# A nanobody against a bacterial carrier domain

## The starting interface

The starting design is a nanobody (VHH) that sits against a largely helical face of a bacterial carrier domain-containing protein, using all three CDR loops and part of its framework.

Target sequence: MYQDKLRELLSKHGKLSVDAHGLETESDLYEAGLTSLTTVNLMLAIEDEFDVEFSDSMLSRKTFQSIGALCDALEELLD

Starting nanobody: QVKLQQSGGGLVQPGGSLRLSCAASESITGRYFMGWYRQAPGNQRELVATISSGGWALYADSVKGRFTISRDNAKNTVYLQMNNLEPGDTAVYYCNLRLIPSRGLREDYWGQGTQVTVSS

Modelled complex:
Amino acid sequence: MYQDKLRELLSKHGKLSVDAHGLETESDLYEAGLTSLTTVNLMLAIEDEFDVEFSDSMLSRKTFQSIGALCDALEELLD
Amino acid sequence: QVKLQQSGGGLVQPGGSLRLSCAASESITGRYFMGWYRQAPGNQRELVATISSGGWALYADSVKGRFTISRDNAKNTVYLQMNNLEPGDTAVYYCNLRLIPSRGLREDYWGQGTQVTVSS
Repeated sequence: MYQDKLRELLSKHGKLSVDAHGLETESDLYEAGLTSLTTVNLMLAIEDEFDVEFSDSMLSRKTFQSIGALCDALEELLD
Repeated sequence: QVKLQQSGGGLVQPGGSLRLSCAASESITGRYFMGWYRQAPGNQRELVATISSGGWALYADSVKGRFTISRDNAKNTVYLQMNNLEPGDTAVYYCNLRLIPSRGLREDYWGQGTQVTVSS
């Protein structure tokens, strides 16, 4: 399951105002403190961890809006 | 090797506007982010605005609503329109191109820097 690793990466790279491990799956990550810079850093960390590449269409605010959206993107890339 | 040529900048009064340009020496293929960082004396370089190869624009909170980044693919150029400038926007602005290929090394290219000064 991707959620545990995503929460770990958010803790390392997101610089969130809250504990990533306590976030709900559909919580808005930008309201939780994700910024433009940390979004780019998180994207790269996810690509390294899962050995995937987000497509240009996936590089959007919607994809990084929540842990659930990131999981959906990873399911598509890893299938 | 890609080279970045910056233009624009200068001295303006508070509330004024400036437009920065950054032209790449060749067409950039593949996935990237291109935009601007800035550095004021005594501070670390910080992201101002960047735009992805797919057109996703990202902004620092301090400039949202005042700055707009755009891209002209025919000219391999990005533009930063800076409106309602404040003294706190005074810095050297550096164009950045970050290549982010799916496999291989990520690369950063930097422009020469353009001074923006907002006089009180």

Residues are numbered sequentially along each chain, not by an antibody scheme. Every structure here is a computational prediction, and every outcome is calculated from the modelled interface rather than measured.

In CDR1, Arg31 forms salt bridges with target Glu47 and Glu53, while Phe33 rests on target Val40 and Met43. In CDR2, Trp56 lies against target Thr39, Leu59, Ser60, Arg61 and Phe64. Binder Leu47, Leu58 and the backbone of Tyr59 gather around target Ser36. CDR3 covers target Leu44 and reaches the acidic Asp48, Asp51 and Glu53. This nanobody is the first working design, and each variant is compared with the working design it is made from.

## Arginines along the acidic patch

What happens with Arg106Asn in CDR3? Predicted binding is essentially unchanged. Arginine lies against target Leu44 and pairs with Asp48, whereas asparagine keeps only the Leu44 contact. Binder Ser102 also loses its packing against target Glu53. The salt bridge appears to contribute little, and the working design keeps Arg106.

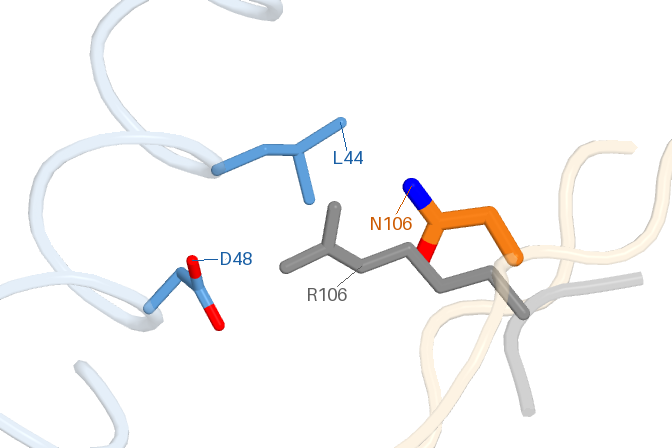
Arg106Asn beside target Leu44 and Asp48, with the old side chain in gray, the new one in orange and target residues in blue. Dashes in these pictures mark polar contacts in a single prediction; the text goes by what most predictions agree on, which may be fewer bonds.

How does Arg31Tyr in CDR1 fare? It sharply reduces predicted binding. Besides its salt bridges to target Glu47 and Glu53, the arginine touches Leu59 and hydrogen bonds to the backbone of Phe54. The variant cannot be placed reliably, so its contacts are unknown. A neutral, rigid ring is probably a poor replacement for a flexible cation between carboxylates.

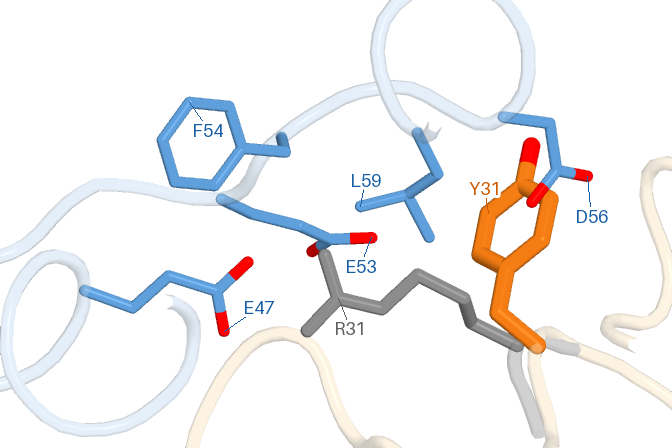
Arg31Tyr, laid onto the earlier design's pose, with target Glu47, Glu53, Phe54, Asp56 and Leu59.

What does Arg103Pro do in CDR3? Predicted binding is improved, and Pro103 enters the working design. The arginine's salt bridge to target Asp51 gives way to proline packing against Glu47, Asp51, Val52 and Glu53, although binder Ser102 loses its hydrogen bond and packing with Glu53. The compact ring seems to fit this stretch closely enough to outweigh those losses. Proline also restricts the backbone, which may steady the loop.

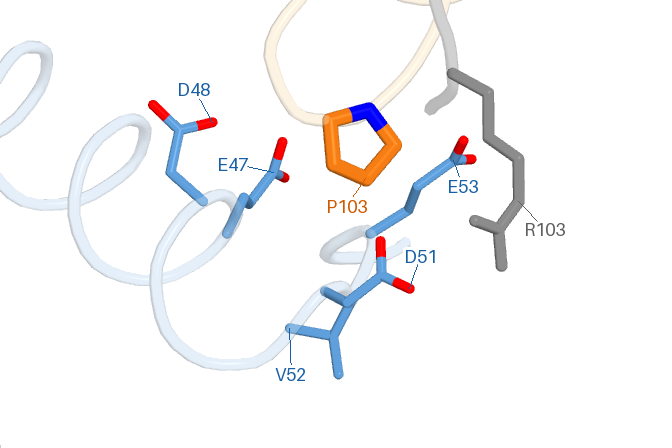
Arg103Pro, with the old binder laid onto the new pose, beside target Glu47, Asp48, Asp51, Val52 and Glu53.

## The CDR2 turn and the base of CDR3

What follows from Gly54Leu in CDR2? Predicted binding falls steeply. The glycine only grazes target Asp56, and the leucine variant has no dependable placement. Glycine needs little room and allows backbone angles that other residues resist, so either crowding or a strained turn could be responsible.

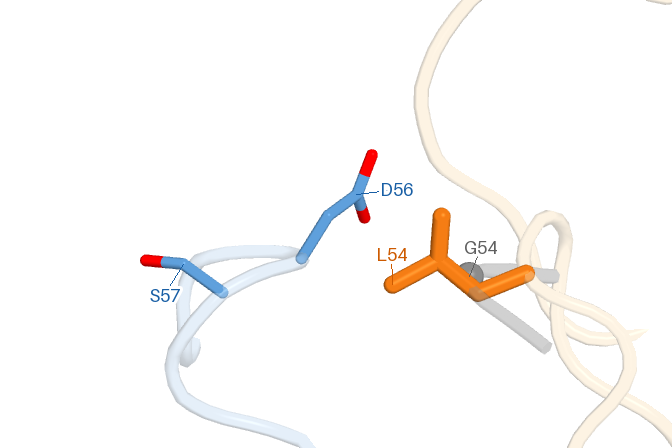
Gly54Leu near target Asp56 and Ser57.

How does the interface respond to Arg98Leu, at the base of CDR3? Predicted binding is greatly improved, and Leu98 is carried forward. Arginine makes only glancing contact with target Val40, Asn41 and Leu44, and leucine likewise just brushes Val40 and Leu44. The contacts alone do not explain so large a gain. One possibility is that leucine avoids the cost of partly burying an unpaired charge beside a hydrophobic surface.

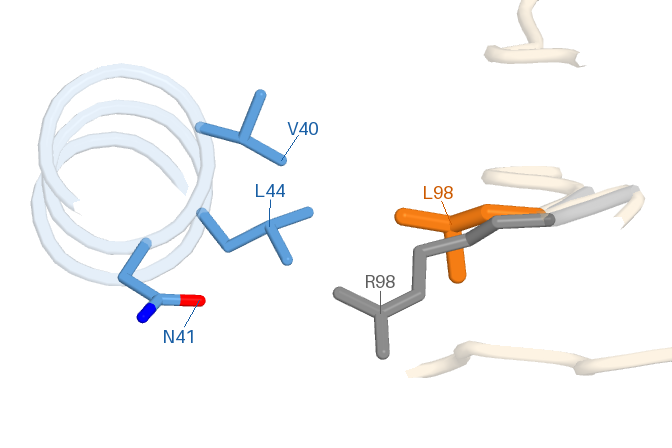
Arg98Leu with target Val40, Asn41 and Leu44.

What is the effect of Gly54Arg in CDR2? The result is a large reduction in predicted binding. Arginine presses against target Asp56, which glycine hardly reaches, but forms no salt bridge with it. Added contact with an oppositely charged residue is not enough here, perhaps because the turn has trouble accommodating a side chain.

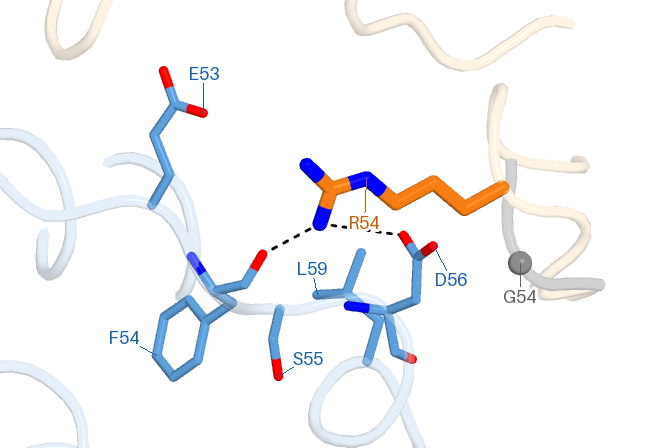
Gly54Arg with target Glu53, Phe54, Ser55, Asp56 and Leu59.

## The target surface from Ser36 to Met43

What comes of Leu58Tyr in CDR2? Predicted binding is much reduced. Leucine sits against target Ser36, which also hydrogen bonds to the backbone of neighbouring binder Tyr59. The variant's position on the target is uncertain, but a longer, flatter side chain may disrupt this close approach.

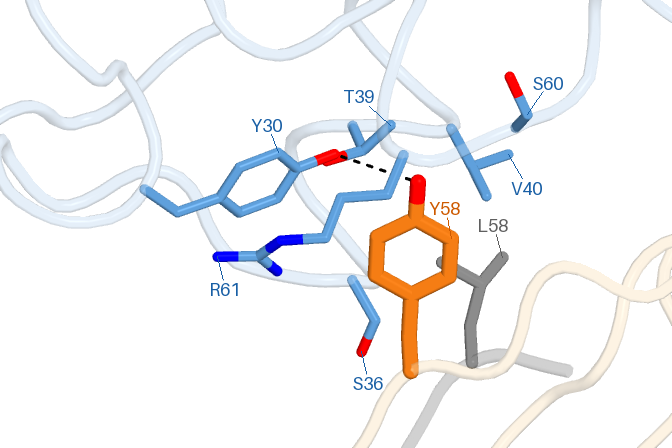
Leu58Tyr with target Tyr30, Ser36, Thr39, Val40, Ser60 and Arg61.

What does Phe33Tyr, which adds a hydroxyl in CDR1, do? It greatly reduces predicted binding. Phenylalanine lies on the nonpolar side chains of target Val40 and Met43, and no trustworthy arrangement emerges with tyrosine. The hydroxyl may lack either room or a hydrogen-bond partner on this patch.

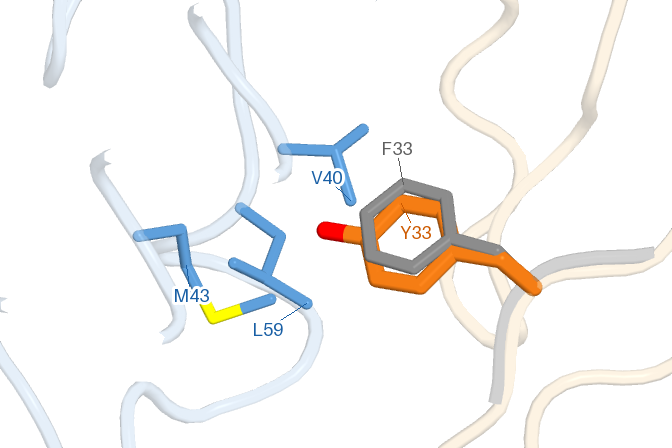
Phe33Tyr, laid onto the earlier design's pose, with target Val40, Met43 and Leu59.

## Loop glycines beside target aspartates

How does Gly54Thr in CDR2 compare with the working design? Predicted binding is reduced. Threonine makes fuller contact with target Asp56 than glycine does, to no overall benefit. The loss is milder than with leucine or arginine, which is consistent with a position that penalizes bulk.

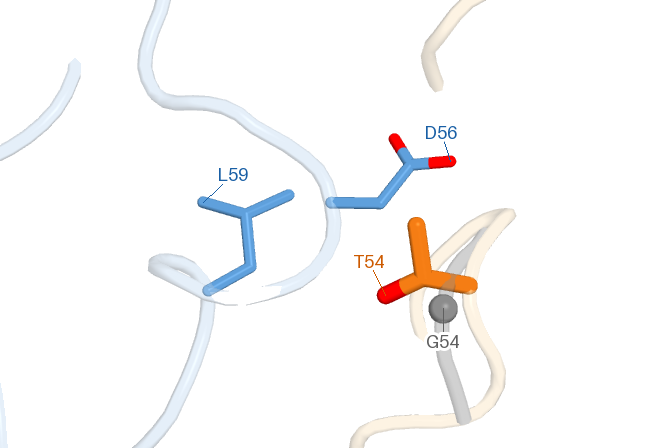
Gly54Thr beside target Asp56 and Leu59.

And what of Gly104Thr in CDR3? This substitution also reduces predicted binding. Both residues merely skim target Asp48, while in another loop binder Leu58 loses its contact with target Ser36. A branched residue next to Pro103 may reshape CDR3 and shift how the nanobody sits.

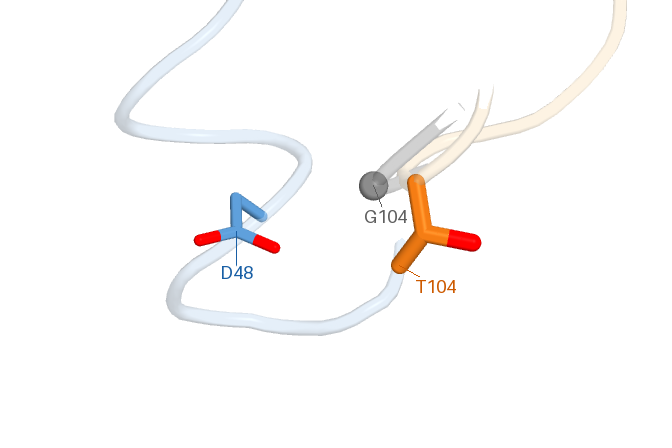
Gly104Thr near target Asp48.

## Nonpolar side chains facing the target helix

Where does Phe33Gly in CDR1 lead? Predicted binding drops a long way. Glycine removes the ring that covers target Val40 and Met43, and the modelled complex becomes unreliable. Lost hydrophobic packing is the likely cause, possibly compounded by a looser backbone.

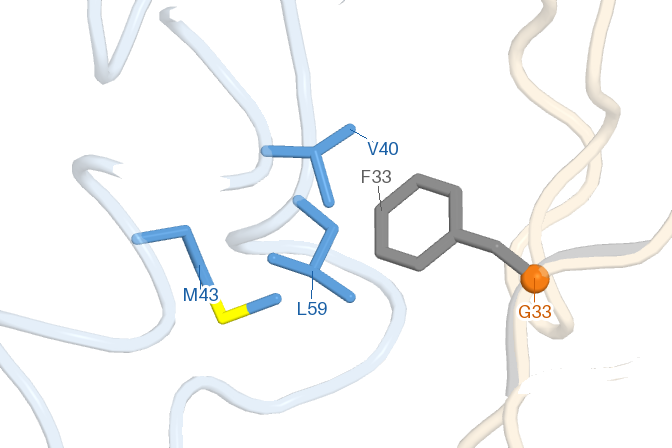
Phe33Gly, laid onto the earlier design's pose, with target Val40, Met43 and Leu59.

What happens with Leu58Phe in CDR2? There is a severe reduction in predicted binding. Leucine contacts target Ser36, but the phenylalanine variant cannot be positioned with confidence. Since tyrosine behaves the same way, the size or shape of the aromatic ring is a likelier problem than tyrosine's hydroxyl.

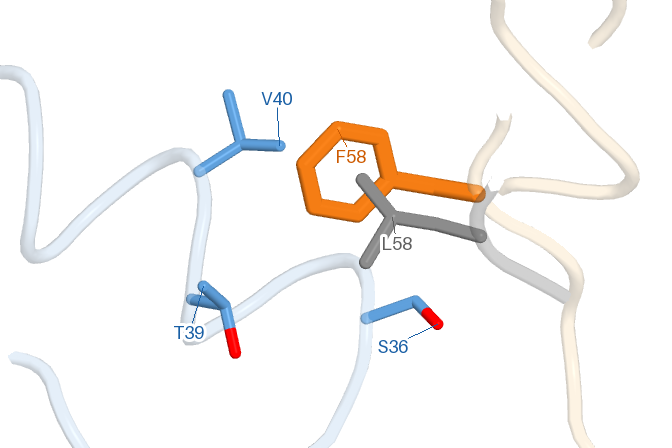
Leu58Phe with target Ser36, Thr39 and Val40.

How does Phe33Asp in CDR1 fare? Predicted binding is again greatly reduced. A short carboxylate replaces the ring facing target Val40 and Met43, and the variant finds no convincing fit. Charge is costly to bury, but neutral tyrosine and glycine also do badly. Together, these variants suggest a need for both the shape and the nonpolar character of phenylalanine.

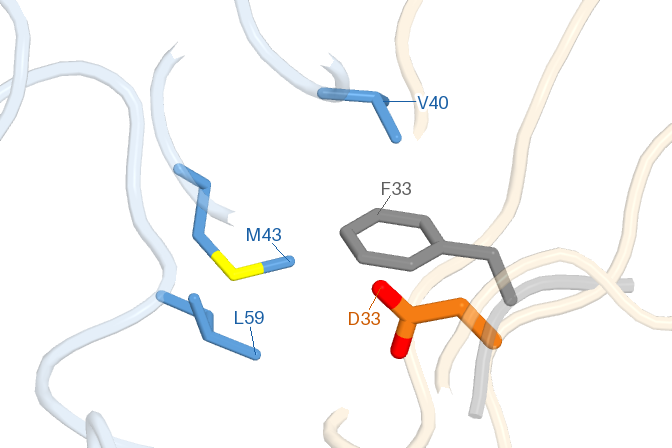
Phe33Asp, laid onto the earlier design's pose, with target Val40, Met43 and Leu59.

What does Leu98Val do at the base of CDR3? It reduces predicted binding, so Leu98 stays. Leucine just reaches target Val40 and Leu44, whereas the shorter valine has no persistent contact. Binder Arg106 gains a hydrogen bond to target Asn41, but binder Pro103 loses its packing against target Asp51. Being nonpolar is apparently only part of the requirement at position 98, and reach seems to matter too.

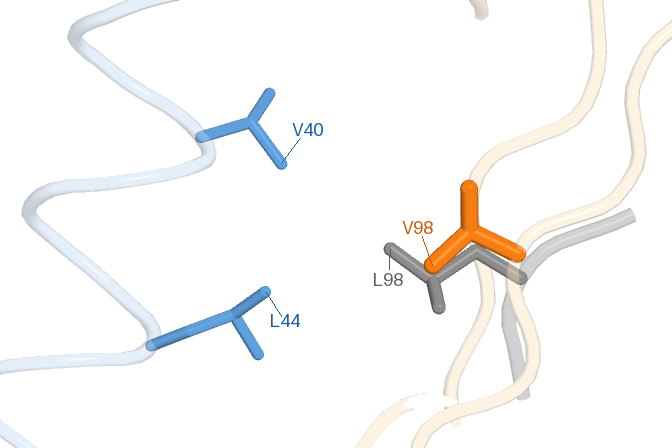
Leu98Val with target Val40 and Leu44.

## CDR2 and CDR3 along the acidic edge

What is the effect of Ser53Ile in CDR2? Predicted binding stays about level, and Ser53 is retained. Serine hydrogen bonds to target Asp56, which isoleucine only brushes, and binder Leu58 loses its contact with target Ser36. The contacts reveal nothing that offsets these losses, so the hydrogen bond seems dispensable.

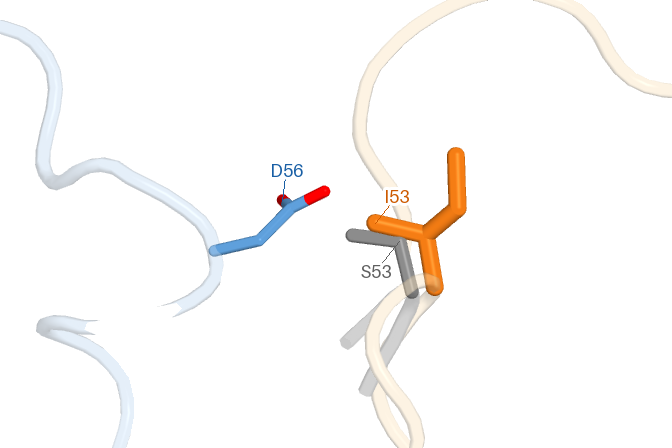
Ser53Ile beside target Asp56.

How does the design respond to Gly104Tyr in CDR3? Predicted binding is strongly reduced. Glycine lightly touches target Asp48, while tyrosine finds no lasting partner, and the contact between binder Leu58 and target Ser36 disappears. That contact is also lost with Ser53Ile at no clear cost, so it is unlikely to be the whole explanation. With threonine also unfavorable, the loop probably depends on glycine's small size or backbone freedom.

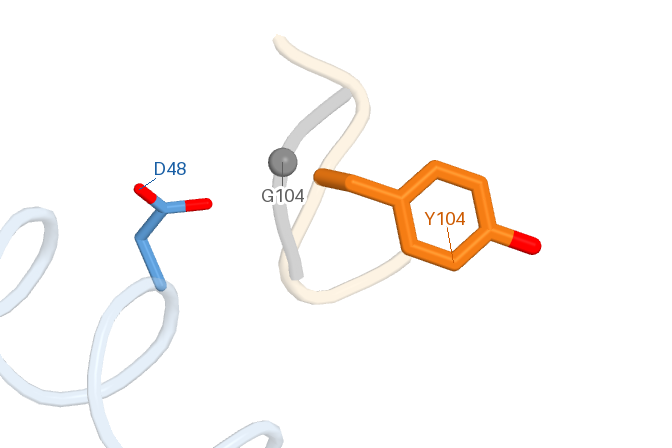
Gly104Tyr near target Asp48.

What follows from Arg106His in CDR3? Predicted binding improves, and His106 joins the working design. By this stage Arg106 no longer has its salt bridge to target Asp48 and simply lies against Leu44, as histidine does. The contacts therefore leave the gain unexplained. A compact, mostly neutral ring may suit the leucine better than either a long cation or the small polar amide of asparagine, although asparagine was tried in an earlier background.

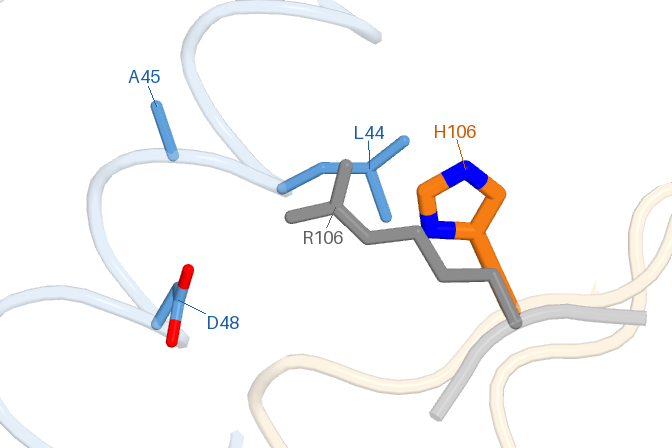
Arg106His with target Leu44, Ala45 and Asp48.

What happens with Pro103Arg, which restores the starting residue in CDR3? Predicted binding is reduced by a wide margin, and Pro103 stays. Proline lies against target Glu47, Asp51, Val52 and Glu53, whereas arginine touches only Asp51 and Glu53 and does not recover its original salt bridge. Binder Phe33 also loses a contact it has acquired with target Leu59. The reversal supports the idea that proline's fit matters more here than positive charge.

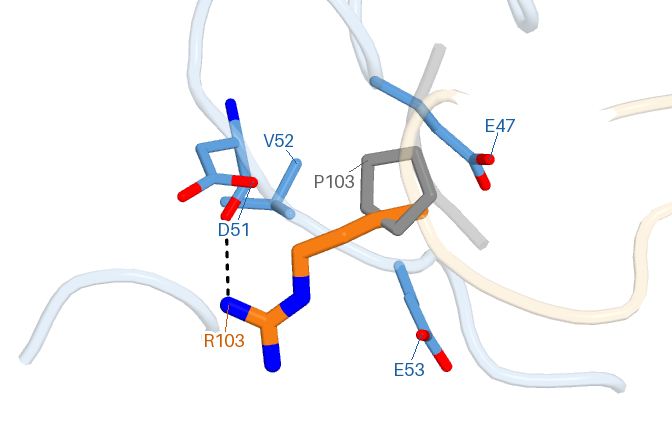
Pro103Arg with target Glu47, Asp51, Val52 and Glu53.

## The whole interface

The best design overall is Arg98Leu/Arg103Pro/Arg106His. Its predicted binding is greatly improved over the start, and its interface is modelled with confidence.

Final nanobody: QVKLQQSGGGLVQPGGSLRLSCAASESITGRYFMGWYRQAPGNQRELVATISSGGWALYADSVKGRFTISRDNAKNTVYLQMNNLEPGDTAVYYCNLLLIPSPGLHEDYWGQGTQVTVSS

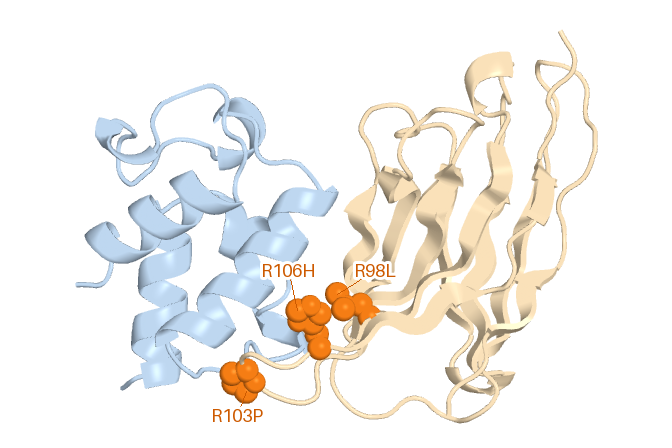
The final complex, with the target in pale blue, the binder in pale orange and the side chains of Arg98Leu/Arg103Pro/Arg106His as orange spheres.

The predictions favor a binder that covers this target's nonpolar surface with closely fitting side chains. Binder Phe33 supplies an unsubstituted ring for target Val40, Met43 and Leu59, and binder Leu58 an aliphatic side chain for target Ser36 and Thr39. Binder Trp56, Leu47 and Ile100 also pack at the interface, though no variant tests them.

Positive charge is favored selectively. Binder Arg31, paired with target Glu47 and Glu53, appears important, yet every retained substitution replaces an arginine in CDR3. There the predictions prefer leucine at 98, long enough to reach target Val40 and Leu44, proline at 103 against the target's acidic loop, and histidine at 106 against target Leu44.

Binder position 53 tolerates the loss of its hydrogen bond, but other positions are less forgiving. The predictions argue against tyrosine at 31, polar groups or loss of the ring at 33, aromatic rings at 58, a charged or shorter side chain at 98, and added bulk at Gly54 or Gly104.